Researcher: An arginine projects from a helix of the target, the nitroimidazole reductase NimA from Halobacterium, with leucines and acidic loops nearby. Facing it is a 70-residue helical minibinder.

Target: MSHTRGVHLDAEERDAFLGAGGTGVVSFADASGPPHSIPVSYGYDDDTESFFFRLAYHADTEKPDPEDAAVSFVVYGETDEGWRSVVAKGDLESTDEDAVSTSALEALRRVDIPLVDVFERAPVETDFEFFRLQPTEFTGRKEAPPDE

Starting binder: SYMVRMMRRPAVKIAKSLIMAIHYATFKIKLLEARGEDPEEIERLKKLKEKLDERLDEVLEILRILEKMQ

Predicted complex (target, then binder):
């Protein structure tokens, strides 16, 4: 019985939930301990099925270098139709100017900066760059509707 | 085409810079509001953000026009 209920989002439902952008959590692997998880704002381009992030870039930090890093990215939230989540996995790439879509730029513009980012951010001299994630694994889940 | 690509690249760079500036202004506004400090600076930053948003609208429109020329 539960086998016949929709638990996974199809691509249209997934893209609708992601929208043009929002917030989520990117996680980096760490061979010596727990993964590093960072709350981030994202843009999403459904034409290329790609995420775009604004991430801090430090040459001499102990934090993982986001260039070419393998990551897991999670977006989740409540909608009028119930709870939704998306998990995307792949390698981060630095962007060049030709890679960033106009729709991704518009999404990044409209994303509110979460208060968590405000209290955790370094001073304004911290460099930020845009990175792209084109997922090699890309799944969405939805809460089964009530039987009513 | 080559010409569209050549025009697009600097517009994307400008858009990215404007978005970063808007984000930094938003960050500073939220920080000052959370601390209950400096309402004059908050107002200045809100006006600056409004001007940056207007400039970004112009750049995004250029990008949309360039996409149609393709």
């Amino acid at each position: 019985m539960s086998h016949t209920r929709g638990v996974h989002l199809d691509a249209e439902e997934r893209d609708a939930f992601l929208g043009a952008g929002g917030t989520g959590v990117v996680s980096f692997a760490d061979a010596s301990g727990p993964p590093h998880s960072i709350p981030v704002s994202y843009g999403y381009d459904d034409d290329t099925e790609s995420f775009f992030f604004r991430l801090a870039y430090h040459a001499d930090t102990e934090k993982p270098d986001p260039e070419d890093a393998a990551v897991s990215f999670v977006v989740y939230g409540e909608t009028d139709e119930g709870w939704r989540s998306v998990v995307a996995k792949g390698d981060l790439e630095s962007t060049d100017e030709d890679a960033v879509s106009t729709s991704a730029l518009e999404a990044l513009r409209r994303v509110d900066i979460p208060l968590v980012d405000v209290f955790e951010r370094a001073p304004v001299e911290t460099d930020f760059e845009f990175f792209r994630l084109q997922p090699t694994e890309f799944t969405g889940r939805k809460e089964a509707p009530p039987d009513e | 085409s080559y010409m569209v690509r050549m025009m697009r690249r600097p517009a994307v760079k400008i858009a990215k810079s404007l978005i970063m500036a808007i984000h930094y202004a938003t960050f500073k506004i939220k920080l000052l509001e959370a601390r209950g400090e400096d309402p004059e600076e908050i107002e200045r930053l809100k006006k600056l953000k409004e001007k940056l948003d207007e400039r970004l609208d112009e750049v995004l429109e250029i990008l949309r026009i360039l996409e149609k020329m393709q």

Modeller: That is Arg109. It belongs to the target, as do Arg54 and all residues numbered above 70; the others, including every mutated position, are the binder's. All structures and outcomes here are computed, and none is measured. Each mutant is compared with the baseline, the best design so far.

Researcher: Take lysine 16 to leucine with tyrosine 24 to asparagine. In the first helix, the lysine forms a salt bridge with Glu97 and lies against Phe130, while the tyrosine rests on Val124.

Modeller: The pair is predicted to be harmless but no gain, so the baseline stays. Leu16 meets Leu105 and Phe130, Asn24 only grazes Arg54, and Lys30 picks up Asp112. New hydrophobic contact may offset the lost salt bridge.

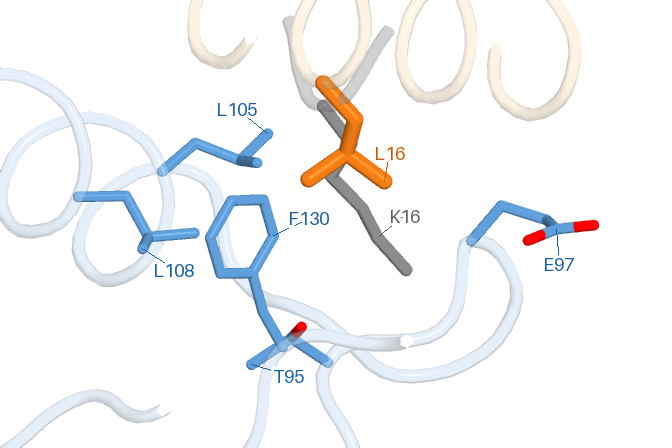
Lysine 16 to leucine near Glu97, Leu105 and Phe130, with the old side chain gray, the new one orange and target residues blue. Here and below, any dashes link polar atoms that lie close in one sampled model; the text follows the consensus of the predictions, so the two can differ.

Researcher: What about valine 12 to alanine, aspartate 53 to leucine, leucine 60 to glycine and glutamate 67 to asparagine? Val12 sits against Glu97 and Val100. On the second helix, Asp53 pairs with Arg109, Leu60 skims the target helix and Glu67 hydrogen-bonds to Thr102.

Modeller: This mutant comes out far behind in the prediction. Ala12 loses contact, Leu53 touches Arg109 without bonding to it, and Gly60 and Asn67 hardly reach the target. Glycine may also loosen the helix, but the causes cannot be separated.

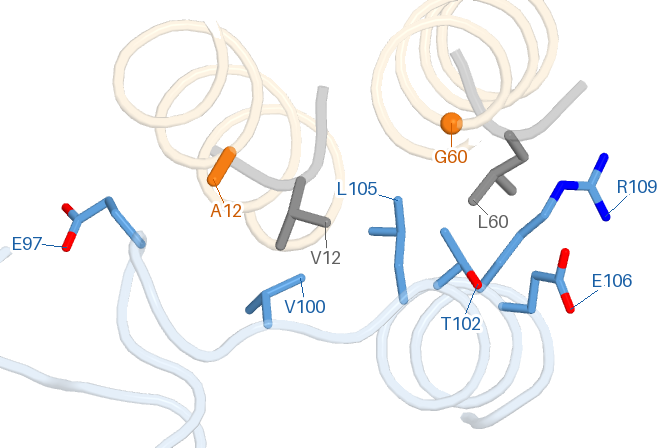
Valine 12 to alanine and leucine 60 to glycine, with Glu97, Val100 and Leu105.

Researcher: And isoleucine 19 to asparagine with leucine 56 to phenylalanine? Ile19 nestles against Leu108 and Phe130, and Leu56 against Arg109.

Modeller: Together they are computed to be unfavorable. Asn19 hydrogen-bonds to Arg54 and the Leu108 backbone, and Phe56 spreads across Leu105, Glu106 and Arg109. Placing a polar amide in a hydrophobic patch may cost more than those bonds repay.

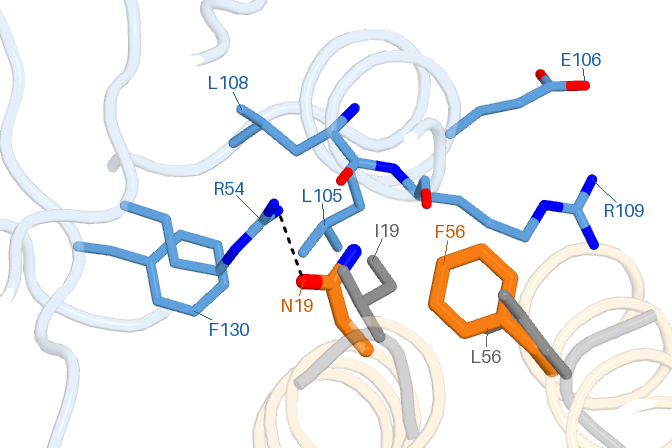
Isoleucine 19 to asparagine and leucine 56 to phenylalanine, near Leu108, Arg109 and Phe130.

Researcher: Consider arginine 5 to threonine, valine 12 to alanine, leucine 31 to isoleucine and leucine 60 to threonine. Arg5 brushes Asp98, Val12 covers Glu97 and Val100, Leu31 meets Val118, and Leu60 lightly touches the target helix.

Modeller: The set is predicted to be harmful. Thr5 and Ile31 have no lasting contact, Ala12 keeps only Glu97, and Thr60 leans on Glu106. Thinner hydrophobic packing is a plausible cause.

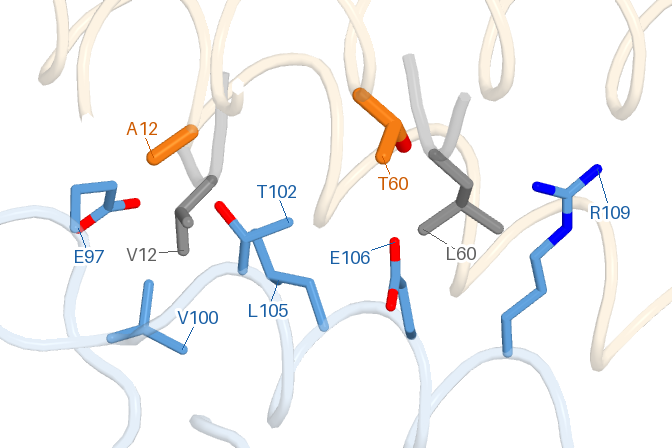
Leucine 60 to threonine and valine 12 to alanine, with Glu97, Val100 and Glu106.

Researcher: How does serine 17 to proline fare? The serine has no regular target partner.

Modeller: It comes out level in the prediction and is not kept. Pro17 also stays clear of the target. Proline usually strains a helix, so I would treat this tolerance cautiously.

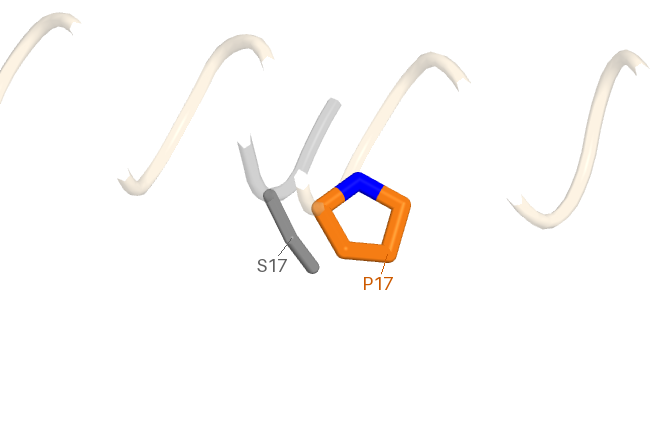
Serine 17 to proline, with no target residue close enough to draw.

Researcher: And lysine 51 to arginine? That lysine, on the second helix, has no regular partner either.

Modeller: The mutant comes out ahead in the prediction and becomes the baseline. Arg51 stays off the target, though Tyr24 now meets Leu115 and Lys30 pairs with Asp112. That pairing also appears in mutants that gain nothing, so the contacts do not really explain the result.

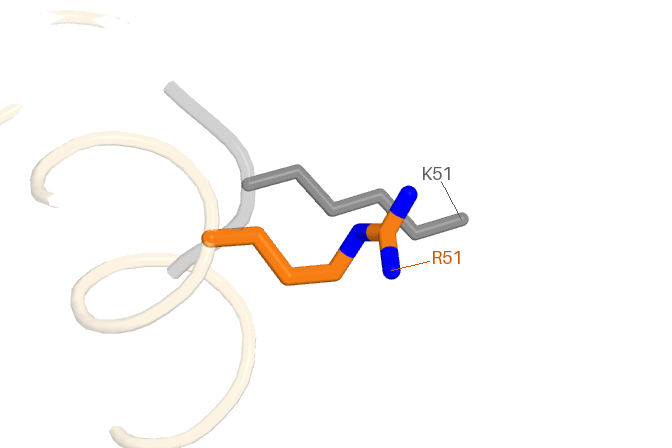
Lysine 51 to arginine, with no target residue near enough to show.

Researcher: Take methionine 20 to isoleucine with glutamate 67 to asparagine. Met20 lies across Arg54, Phe128 and Phe130, and Glu67 hydrogen-bonds to the side chain and backbone of Thr102.

Modeller: The prediction puts this one behind. Ile20 keeps the phenylalanines but loses Arg54, and Asn67 holds Thr102 without the bond to its backbone. A branched side chain may fit poorly at 20, or asparagine may be too short at 67.

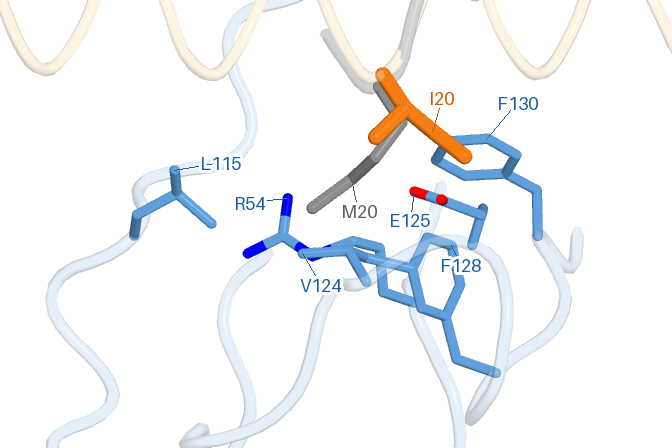
Methionine 20 to isoleucine, beside Arg54, Phe128 and Phe130.

Researcher: What of lysine 28 to methionine with aspartate 53 to asparagine? Lys28 is free of the target, while Asp53 has its salt bridge to Arg109.

Modeller: That combination is computed to be unfavorable. Met28 just reaches Pro123, and Asn53 hydrogen-bonds to Arg109 without a charge. Glu67 also loses the Thr102 backbone. The missing salt bridge may matter, with too little gained to replace it.

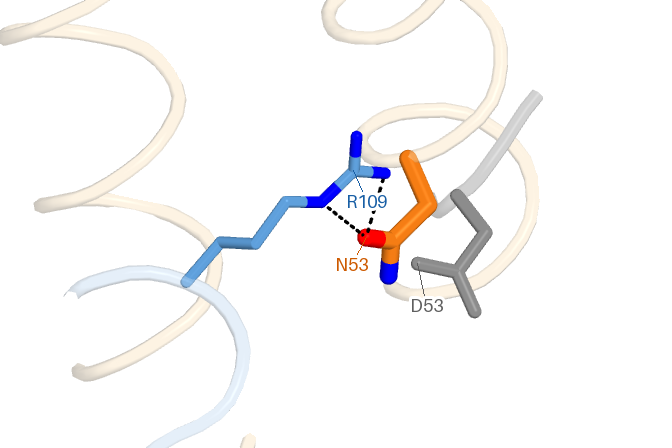
Aspartate 53 to asparagine, next to Arg109.

Researcher: Now arginine 5 to lysine, arginine 8 to threonine, leucine 56 to phenylalanine and aspartate 57 to asparagine. Arg5 has no firm contact, Arg8 bonds to the Val100 backbone, Leu56 rests on Arg109, and Asp57 pairs with its charge.

Modeller: These are predicted to be harmful as a group. Phe56 adds Leu105, but Lys5, Thr8 and Asn57 all lack stable contacts. The polar links lost at 8 and 57 probably outweigh the added packing.

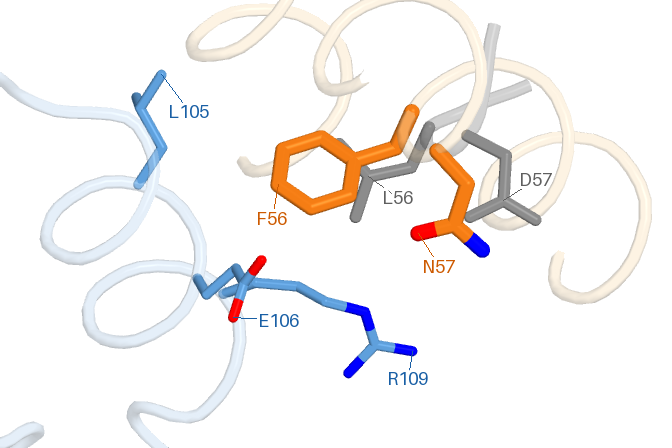
Leucine 56 to phenylalanine and aspartate 57 to asparagine, near Leu105 and Arg109.

Researcher: And methionine 20 to alanine with histidine 23 to glutamine? Met20 covers Arg54, Phe128 and Phe130; His23 touches Ile113 and bonds to the Val111 backbone.

Modeller: The pair is computed to be favorable and joins Arg51 in the baseline. Ala20 touches only Phe130, while Gln23 hydrogen-bonds to Arg54 and also lies on Phe130. Tyr24 loosens from Leu115. The alanine may make room for the glutamine one turn along, though neither is seen alone.

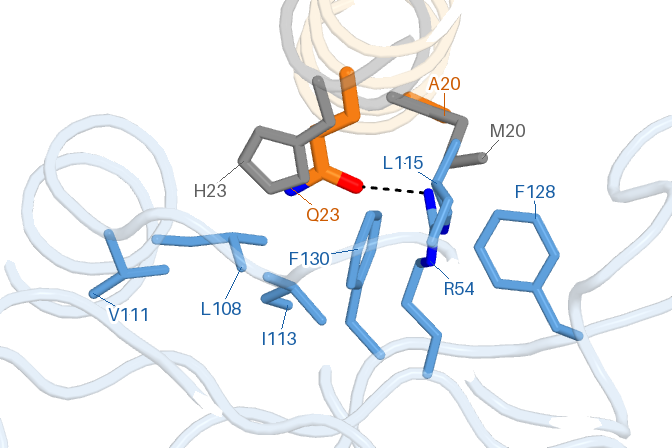
Histidine 23 to glutamine and methionine 20 to alanine, with Arg54, Ile113 and Phe130.

Researcher: What happens with arginine 64 to threonine? The arginine forms a salt bridge with Glu106.

Modeller: It is predicted to be harmless, and the baseline is unchanged. Thr64 only brushes Thr102 and Glu106, and Leu60 slips off Glu106. This salt bridge seems dispensable, perhaps because water competes for it.

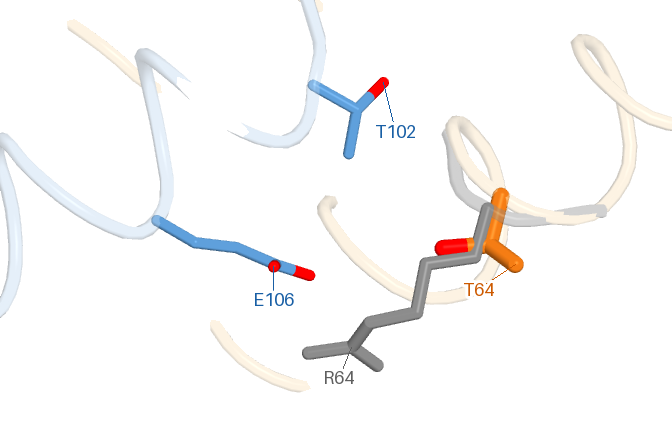
Arginine 64 to threonine, near Thr102 and Glu106.

Researcher: Take leucine 56 to glutamate with leucine 60 to threonine. Both leucines lie against Arg109, and Leu60 also meets Glu106.

Modeller: They come out behind in the prediction. Glu56 gains a salt bridge to Arg109, while Thr60 keeps only Glu106. Arginine has a long hydrocarbon stem, and nonpolar cover there may be worth more than another opposite charge.

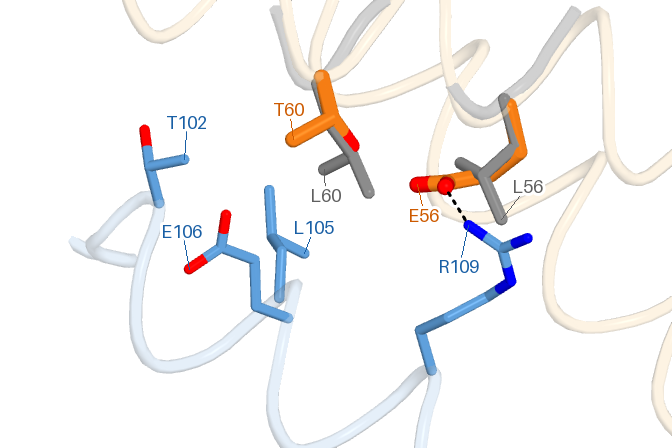
Leucine 60 to threonine and leucine 56 to glutamate, facing Glu106 and Arg109.

Researcher: How about arginine 8 to lysine, alanine 20 to aspartate, aspartate 53 to asparagine and leucine 63 to tryptophan? Arg8 bonds to the backbone at Glu97 and Val100, Ala20 touches Phe130, Asp53 pairs with Arg109, and Leu63 skims Thr102 and Leu105.

Modeller: This is computed to be strongly unfavorable. Asp20 pairs with Arg54 and Trp63 covers Ser101, Thr102 and Leu105, but Lys8 lets go, Asn53 offers only hydrogen bonding, and Lys16 loses its salt bridge to Glu97. A carboxylate pressed against Phe130 is one suspect among several.

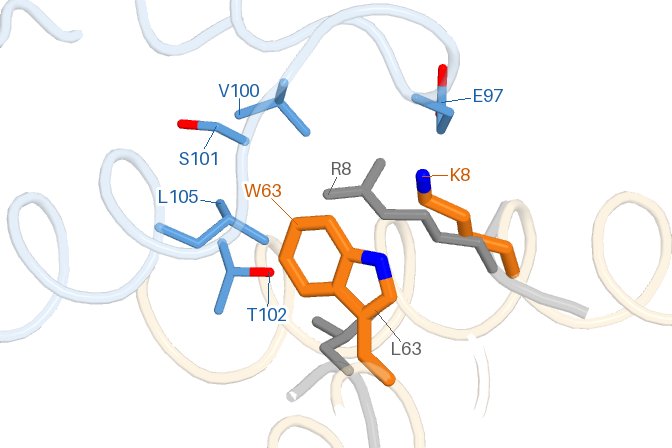
Leucine 63 to tryptophan and arginine 8 to lysine, with Glu97, Val100, Thr102 and Leu105.

Researcher: And isoleucine 19 to leucine? The isoleucine now rests on Leu108 and Arg109.

Modeller: The two come out about even in the prediction, so isoleucine stays. Leu19 has the same partners, suggesting that size and hydrophobicity matter more here than branching.

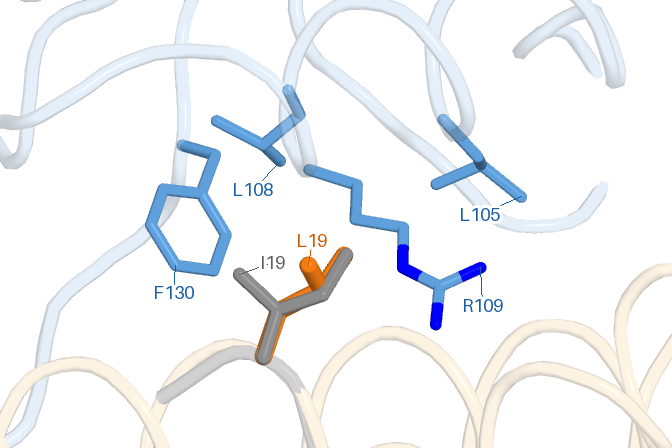
Isoleucine 19 to leucine, beside Leu108 and Arg109.

Researcher: Consider arginine 8 to asparagine, tyrosine 24 to tryptophan, aspartate 53 to tyrosine and aspartate 57 to glutamate. Arg8 holds the backbone at Glu97 and Val100, Tyr24 grazes Leu115 and Pro123, and both aspartates pair with Arg109.

Modeller: The mutant is predicted to be very harmful. Asn8 loses the loop, Trp24 scarcely meets Leu115, and Tyr53 and Glu57 hardly touch Arg109. Losing the polar hold on that arginine is a likely cause. Even glutamate fails to keep the salt bridge here, hinting that geometry matters along with charge.

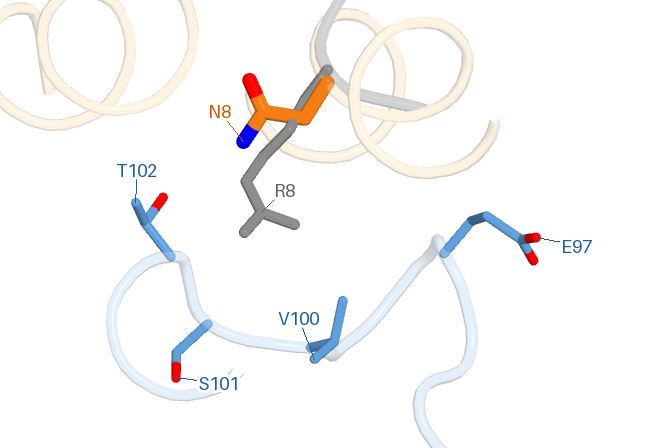
Arginine 8 to asparagine, near Glu97 and Val100.

Researcher: What if arginine 8, isoleucine 19 and leucine 56 each go to tryptophan, with arginine 64 to lysine? Arg8 binds the loop backbone, Ile19 touches Leu108 and Arg109, Leu56 lies on Arg109, and Arg64 pairs with Glu106.

Modeller: In the prediction it falls far behind. The tryptophans make broad contact and Lys64 keeps Glu106, yet Gln23 loses Arg54 and Phe130, Asp57 loses its salt bridge, and Lys49 comes near the like-charged Arg109. The bulky rings seem to displace well-matched interactions.

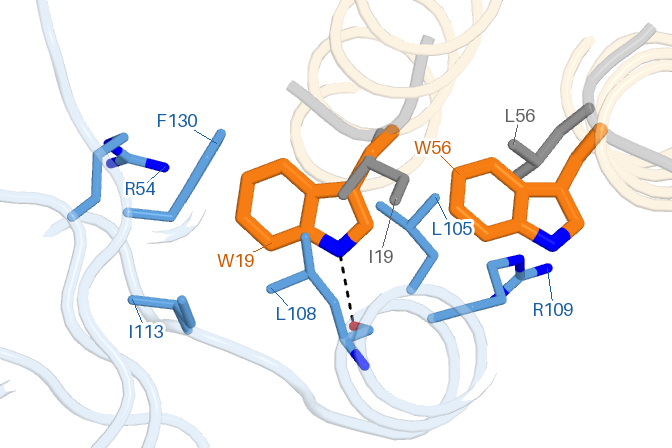
Isoleucine 19 and leucine 56 to tryptophan, with Leu105, Leu108, Arg109 and Phe130.

Researcher: And lysine 16 to tyrosine? In this baseline the lysine hydrogen-bonds to Thr95, forms salt bridges with Glu97 and Glu129, and lies on Phe130.

Modeller: That single mutation is computed to be highly unfavorable. Tyr16 keeps Thr95 and Phe130 and adds Leu105 and Leu108, but the salt bridges vanish and Ile19 leaves Arg109. Since leucine is tolerated in the starting design, alongside Asn24, ring bulk may matter as well as lost charge.

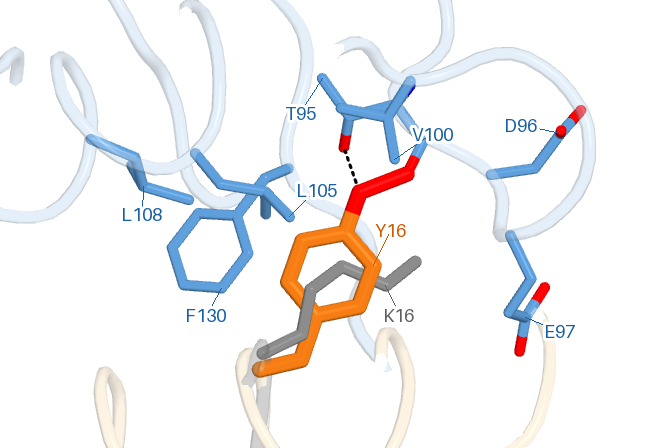
Lysine 16 to tyrosine, among Thr95, Glu97, Leu105 and Phe130.

Researcher: What about arginine 8 to lysine by itself, given the arginine's bonds to the Glu97 and Val100 backbone?

Modeller: Alone it is predicted to be harmless, though it is not adopted. Lys8 only brushes those residues, so the bonds appear optional. The large setback in the earlier mutant containing Lys8 probably involves its other mutations.

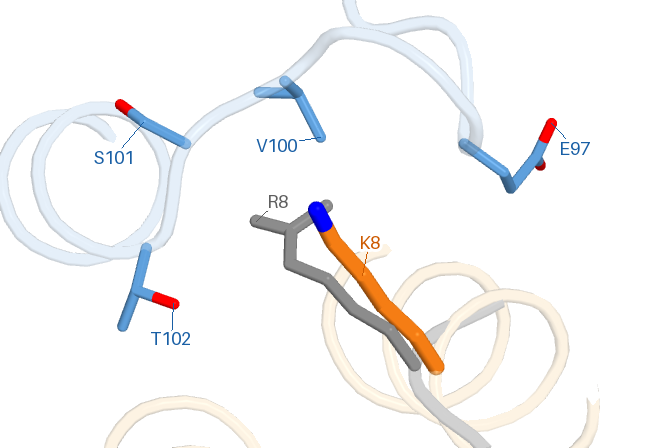
Arginine 8 to lysine, beside Glu97 and Val100.

Researcher: Take phenylalanine 27 to tyrosine, aspartate 53 to histidine, leucine 56 to phenylalanine and leucine 63 to isoleucine. Phe27 rests on Leu115, Asp53 and Leu56 engage Arg109, and Leu63 skims Thr102 and Leu105.

Modeller: The set is predicted to be helpful and is kept. Tyr27 adds Pro123, His53 both hydrogen-bonds to Arg109 and lies against it, Phe56 spans Leu105 and Arg109, and Ile63 and Leu60 settle on Thr102. Better packing may compensate for the lost charge, with Asp57 still supplying a salt bridge. No mutation earns individual credit, and Phe56 also occurs in mutants that fall behind.

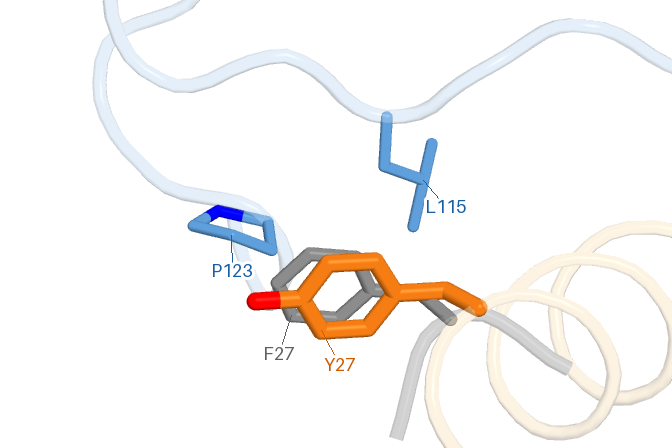
Phenylalanine 27 to tyrosine, near Leu115 and Pro123.

Researcher: Which design is best overall?

Modeller: That one, carrying Ala20, Gln23, Tyr27, Arg51, His53, Phe56 and Ile63. It comes out far ahead of the start in the prediction, with a confidently modelled interface.

Final binder: SYMVRMMRRPAVKIAKSLIAAIQYATYKIKLLEARGEDPEEIERLKKLKERLHERFDEVLEIIRILEKMQ

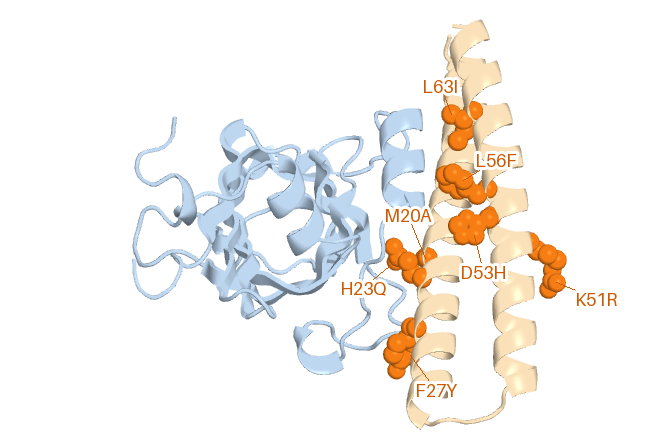
The whole final complex, with the target pale blue, the binder pale orange and side chains that differ from the start as orange spheres.

Researcher: So what does this target want from a binder?

Modeller: The predictions favor surrounding the target's Arg109 with both polar and nonpolar partners: aspartate at 57, a hydrogen-bonding residue at 53, with histidine in the best combination, and leucine or phenylalanine at 56. Medium hydrophobic side chains at 12, 19, 60 and 63 cover the target helix from Thr102 to Arg109.

They also favor lysine at 16, reaching Thr95, Glu97 and Glu129, and a small residue at 20 paired with glutamine at 23, facing Phe130 and Arg54. An aromatic ring at 27 covers Leu115 and Pro123. The bonds made by Arg8 and Arg64 look less important.

They disfavor tyrosine at 16 and, judging from combined mutations, tryptophans crowded into the interface, small or polar residues in the hydrophobic positions, and stripping Arg109 of its polar partners.